Engineer: A phenylalanine on one helix sits amid the binding site of our target, a BrnT family toxin from Candidatus Blackburnbacteria. The binder is a nanobody, numbered sequentially rather than by an antibody scheme.

Target: MPKPVDLSTIEGFDWDEANTIHIAKHNVDPKEAEEVFFDPRYKTIDDPKHSKTEERFVVYGKTGTERLLTVVFTVRSRKFRVVSARDMNREERRLYGKET

Starting binder: QVQLVESGGGLVQAGGSLRLSCAASGRTDRYLYNGWFRQAPGKERDIVAAIFRSRGYAYYADSVKGRFTISRDNAKNTVYLQMNSLKPEDTAVYYCNAGNMDLSSSENFHSWGQGTQVTVSS

What surrounds that ring?

Analyst: That is target Phe38, covered by binder Tyr33, Ile47, Ala50, Phe52 and Tyr59. Nearby, CDR2 lies along the target loop from Ile10 to Phe13, while CDR3 reaches target Leu7 and Tyr42. All structures and binding effects here are computed, not measured.

Engineer: How does Y33G+S54Y+S104T+N108S fare against the starting design?

Analyst: Far worse, with no reliable pose predicted. Originally, binder Tyr33 rests on target Phe38, Ser54 hydrogen-bonds to the target's Thr9 backbone, Asn108 meets target Tyr42, and Ser104 grazes target Pro4. No single mutation can be blamed from this variant.

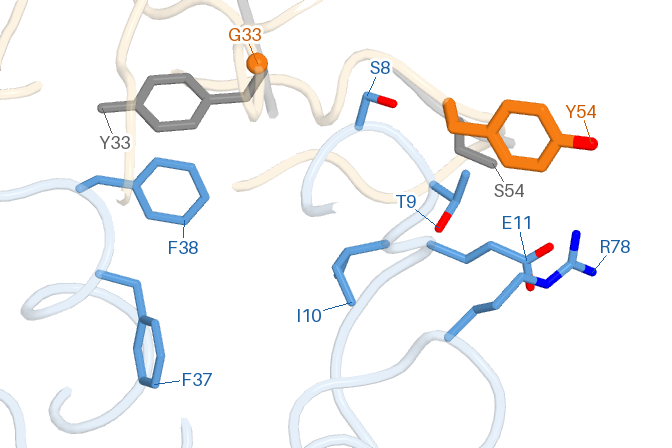
S54Y and Y33G near target Thr9 and Phe38, with old side chains gray, new ones orange and target residues blue. Only one of the repeated predictions is pictured each time, with dashes for its possible hydrogen bonds; only those that persist from model to model count as bonds in the text.

Engineer: Does L32M+Y59W leave binding better or worse?

Analyst: Better, as predicted, so both mutations carry forward. In CDR1, Met32 keeps leucine's contacts with target Ile10 and Phe80 and adds Leu7. In CDR2, Trp59 still covers target Lys31, Glu35 and Phe38, but hydrogen-bonds to Glu34 instead of Glu35, while binder Tyr57 loses its own bond to Glu34. A flexible chain and a broader ring may fill the site better, though their shares are unknown.

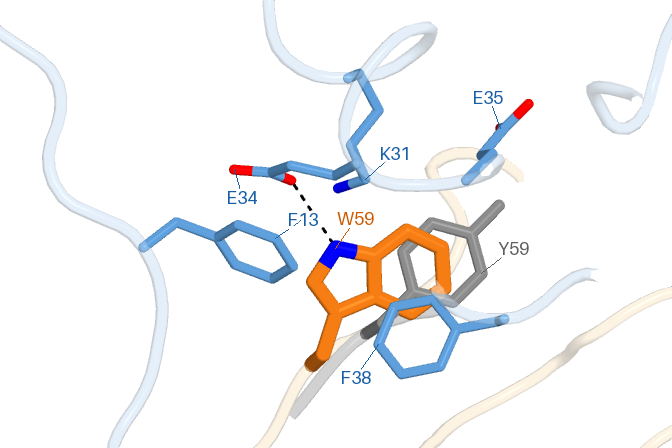
Y59W beside target Lys31, Glu34, Glu35 and Phe38.

Engineer: Can I order Y33G alone without losing binding?

Analyst: No, predicted binding drops sharply, and no dependable pose emerges. Glycine removes the CDR1 ring lying against target Phe38 and loosens the backbone, either of which could matter. This mutation could suffice to explain the first variant's result.

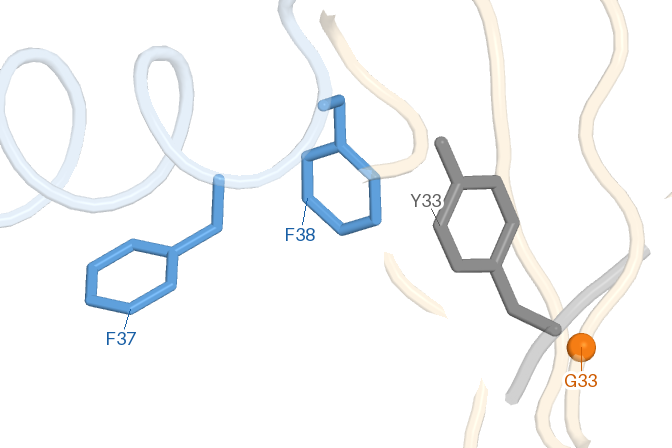
Y33G laid onto the earlier design's pose, beside target Phe37 and Phe38.

Engineer: Is Y31F+Y33A+S54T+S106K a poorer binder than the best design so far?

Analyst: Yes, much poorer in the prediction. Binder Ala33 still touches target Phe38, but offers far less surface than tyrosine. Thr54 shifts its hydrogen bond from the target's Thr9 backbone to Ile10's. Lys106 trades serine's contacts with target Lys43 and Thr44 for Asp46, and position 31 stays peripheral. Given Y33G, I suspect the missing ring.

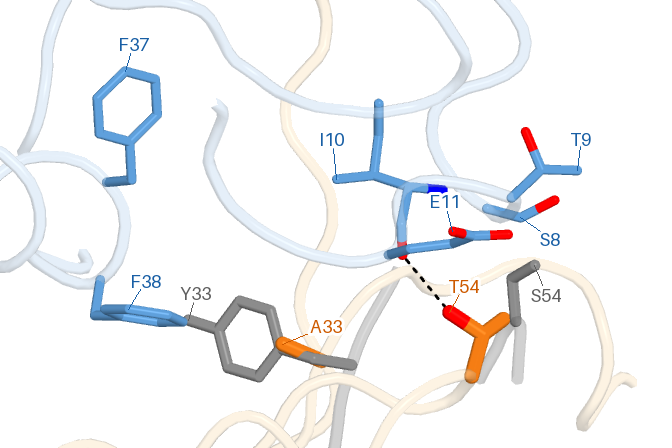
S54T and Y33A with target Thr9, Ile10 and Phe38.

Engineer: Does M32F strengthen or weaken the complex?

Analyst: It weakens the modelled complex. Phenylalanine retains target Leu7 and Phe80 but loses Ile10, and binder Ser106 lets go of target Lys43 and Thr44. A rigid ring probably fits this nonpolar patch less well than methionine.

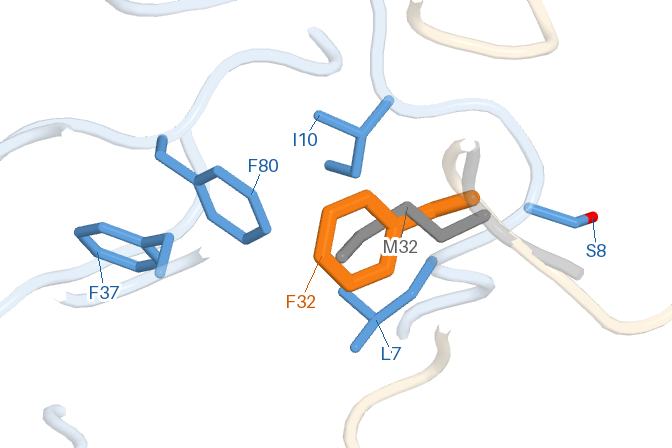
M32F among target Leu7, Ile10 and Phe80.

Engineer: What does R55Y+D102V do to affinity?

Analyst: It greatly lowers predicted affinity, leaving the pose uncertain. Binder Arg55 forms a salt bridge with target Glu11, which tyrosine cannot. Asp102 bonds to target Tyr42 through its backbone, which branched valine might distort. Either could be responsible.

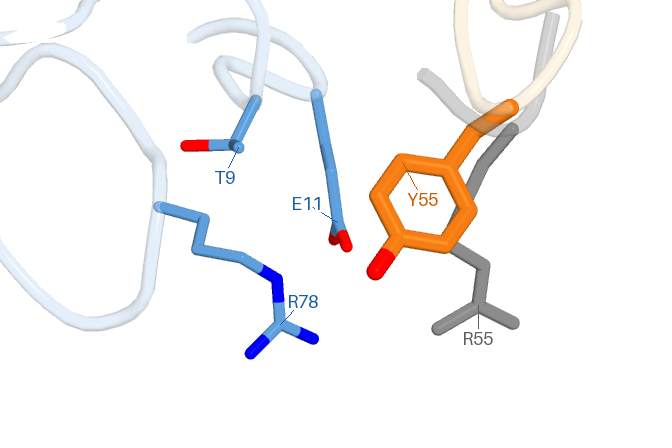
R55Y laid onto the earlier design's pose, near target Thr9, Glu11 and Arg78.

Engineer: How does Y57F compare with the best design so far?

Analyst: About equally in the prediction, so tyrosine stays. Both CDR2 rings lie against target Gly12. The hydroxyl has no hydrogen bond to the target in this design, which may be why it is dispensable.

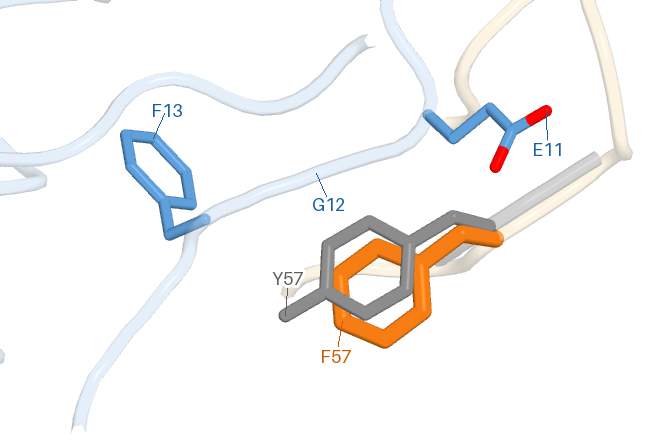
Y57F beside target Glu11, Gly12 and Phe13.

Engineer: Tell me whether S104L leaves binding better or worse.

Analyst: Neither; computed binding is about equal, and serine stays. In CDR3, Ser104 touches target Pro48, whereas leucine finds no lasting partner, so its extra nonpolar surface apparently goes unused.

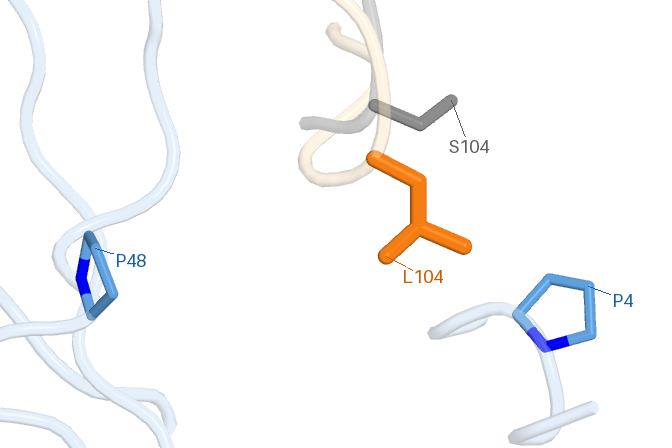
S104L with target Pro4 and Pro48.

Engineer: Can I order G56R without worrying about binding?

Analyst: Yes, binding is predicted to improve, and it carries forward. Glycine has no stable contact, while Arg56 lies against target Glu11 in place of binder Arg55. Positive charge plausibly suits that acidic residue, though no salt bridge appears for Arg56. Binder Tyr33 also gains a hydrogen bond to the target's Phe38 backbone, and Phe52 reaches target Phe80, although Ser54 leaves target Thr9.

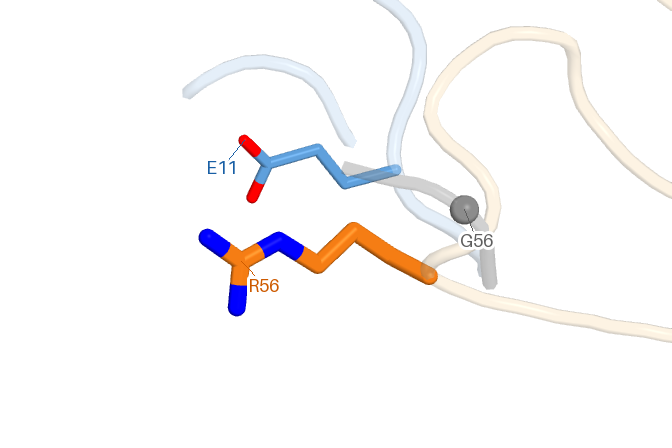
G56R beside target Glu11.

Engineer: Is Y31H a poorer binder?

Analyst: No, it is predicted to be equivalent, and is not kept. Either CDR1 ring only brushes target Ser8, so there seems little to gain or lose.

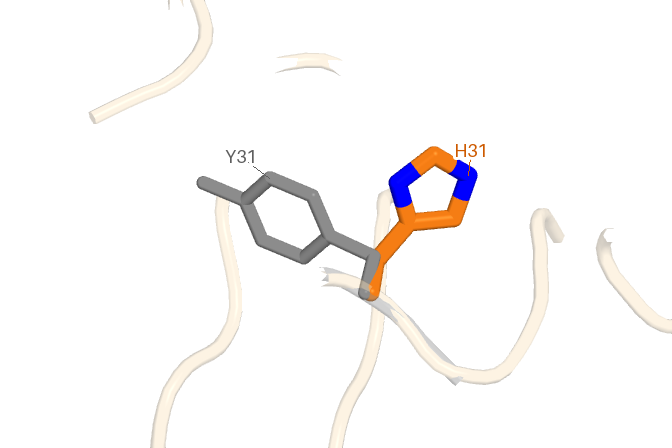
Y31H, with no target residue close enough to draw.

Engineer: Does F52R+Y57P strengthen or weaken the complex?

Analyst: It weakens it severely in the prediction, with no trustworthy pose. Binder Phe52 spans target Ile10 through Phe13, plus Phe38 and Phe80. Tyr57 covers target Gly12 and Phe13 and now bonds to Glu34 again. Arginine would put charge into largely nonpolar surroundings, and proline could bend CDR2.

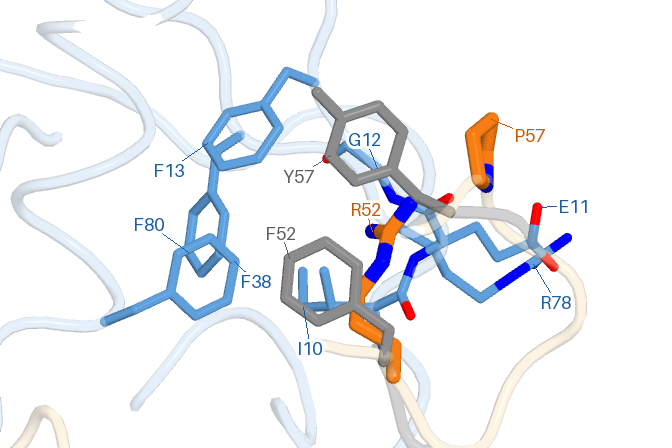
F52R and Y57P laid onto the earlier design's pose, near target Ile10, Phe13, Phe38 and Phe80.

Engineer: What does D29S+E107D do to affinity?

Analyst: Nothing meaningful is predicted, so neither is kept. Binder position 29 skims target Ser8 with either residue, and 107 has no consistent partner. Small contact gains elsewhere bring no clear benefit.

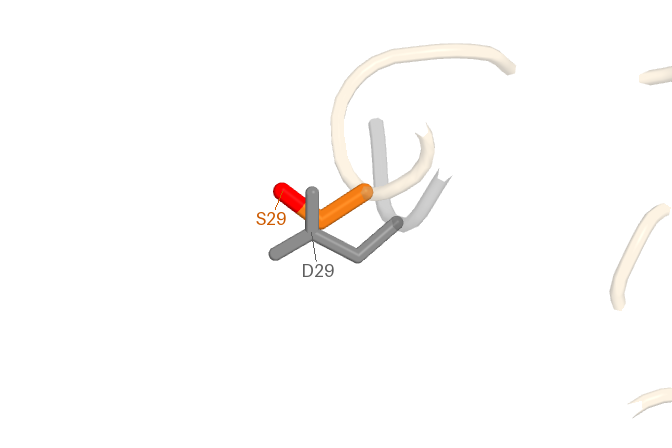
D29S, with no target residue within drawing range.

Engineer: How does M32R+R56Y+W59R+M101G fare?

Analyst: Far worse, and the prediction settles on no credible pose. Binder Met32 and Met101 both press on target Leu7, Arg56 meets target Glu11, and Trp59 covers target Lys31, Glu35 and Phe38. Replacing nonpolar packing with charges or glycine is probably costly, but the effects cannot be separated.

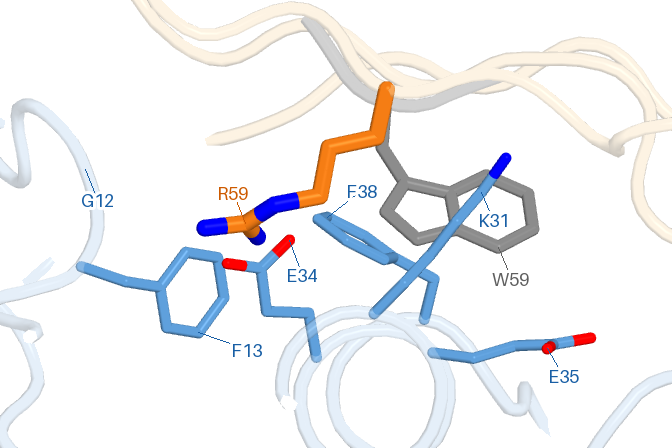
W59R laid onto the earlier design's pose, near target Lys31, Glu34, Glu35 and Phe38.

Engineer: Does Y31H+D102N+S105G+H110I leave binding better or worse?

Analyst: Better, by prediction, and all four carry forward. In CDR3, Asn102 makes a backbone hydrogen bond to target Tyr42, which aspartate only grazes in the preceding design. Gly105 gives up serine's backbone bond to target Thr44. Ile110 replaces histidine against target Pro40, perhaps a better nonpolar match. His31 remains marginal and makes little difference alone, so the gain probably comes from CDR3.

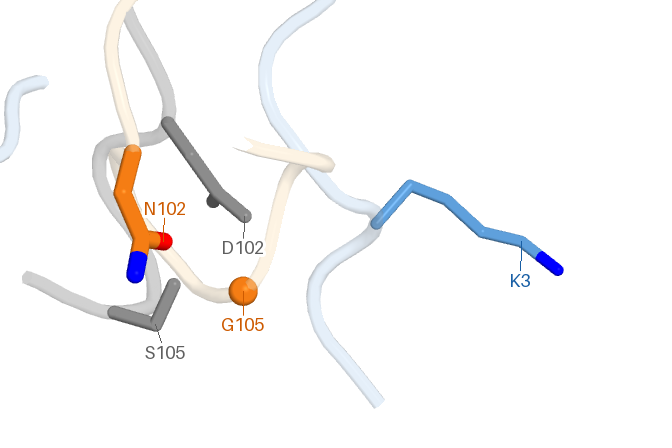
D102N and S105G with target Lys3.

Engineer: Can I order H31Y+S54P+Y57D+L103F without losing binding?

Analyst: No, expect a large drop. Binder Asp57 abandons tyrosine's contacts with target Gly12, Phe13 and Glu34 and puts negative charge beside Glu11. Pro54 loses serine's hydrogen bond, now to the target's Ile10 backbone. Phe103 adds target Val5 and Phe80 to leucine's contacts, while Tyr31 stays at the edge. The CDR2 changes are plausible causes, though neither is isolated.

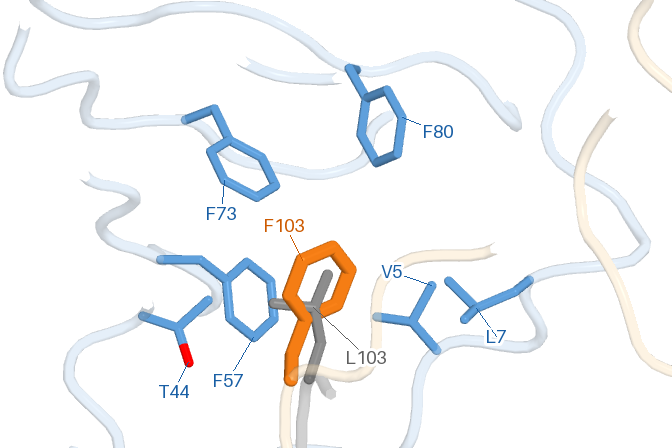
L103F among target Val5, Leu7, Phe57, Phe73 and Phe80.

Engineer: Is F52L+Y57V a poorer binder?

Analyst: Yes, far poorer as modelled. Binder Leu52 keeps target Ile10, Glu11 and Phe38 but loses Gly12, Phe13 and Phe80. Val57 gives up tyrosine's contacts and hardly reaches target Glu11. Both are nonpolar, which suggests that this surface needs the breadth of at least one ring.

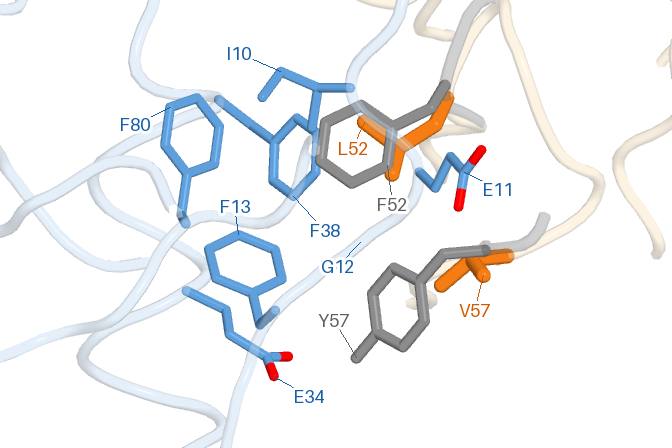
F52L and Y57V near target Gly12, Phe13, Glu34, Phe38 and Phe80.

Engineer: Does R30T+S54P strengthen or weaken the complex?

Analyst: It substantially weakens the predicted complex. Binder position 30 barely reaches target Ser8 either way. Pro54 touches target Thr9 and Ile10 but cannot donate serine's hydrogen bond. Binder Phe52 also loses target Phe80, and Tyr57 its bond to target Glu34. Proline distorting CDR2 is my inference, though R30T could contribute.

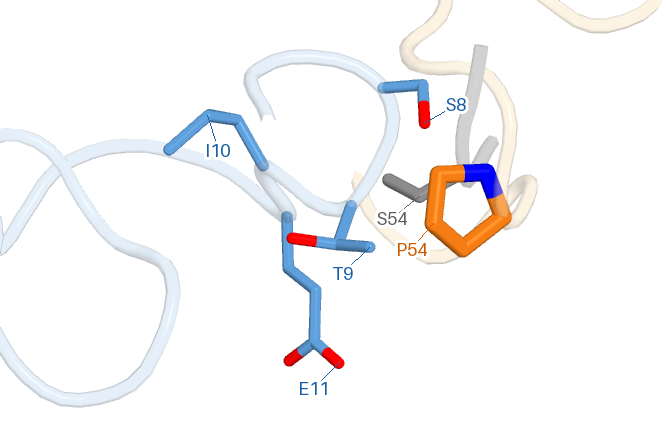
S54P beside target Ser8, Thr9, Ile10 and Glu11.

Engineer: Which design is best overall?

Analyst: The one carrying Y31H+L32M+G56R+Y59W+D102N+S105G+H110I. It is predicted to bind far better than the start, with a confidently modelled interface.

Final binder: QVQLVESGGGLVQAGGSLRLSCAASGRTDRHMYNGWFRQAPGKERDIVAAIFRSRRYAWYADSVKGRFTISRDNAKNTVYLQMNSLKPEDTAVYYCNAGNMNLSGSENFISWGQGTQVTVSS

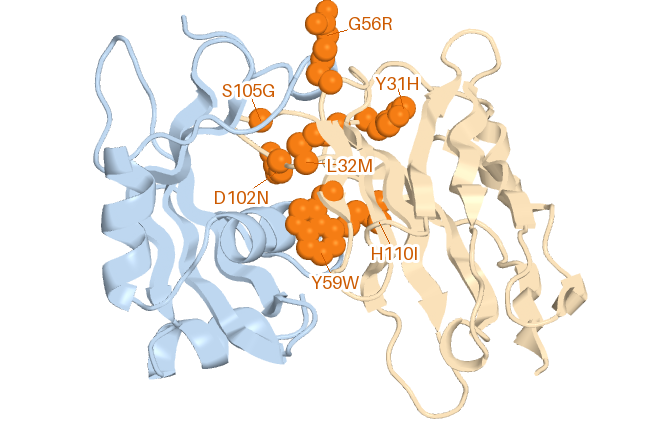
The final complex, with target pale blue, binder pale orange and side chains that differ from the start as orange spheres.

Engineer: What does this target want from a binder?

Analyst: The predictions favor aromatic cover around target Phe38 and the Ile10 to Phe13 loop: binder Tyr33, Phe52, Trp59 and a ring at 57. They favor methionine over phenylalanine at binder position 32, and arginine at 56 beside target Glu11. The best design also keeps Ser54 bonded to the target backbone, nonpolar Met101 and Leu103 against target Leu7, Asn102 at target Tyr42, and Ile110 on target Pro40. Binder positions 29, 31, 104 and 107 tolerate the substitutions tried.

The clearest thing to avoid is glycine at 33. With less certainty, because these mutations come in groups, the predictions disfavor shrinking the rings at 52 and 57, proline in CDR2, charge on the nonpolar patches, and an acidic side chain next to target Glu11.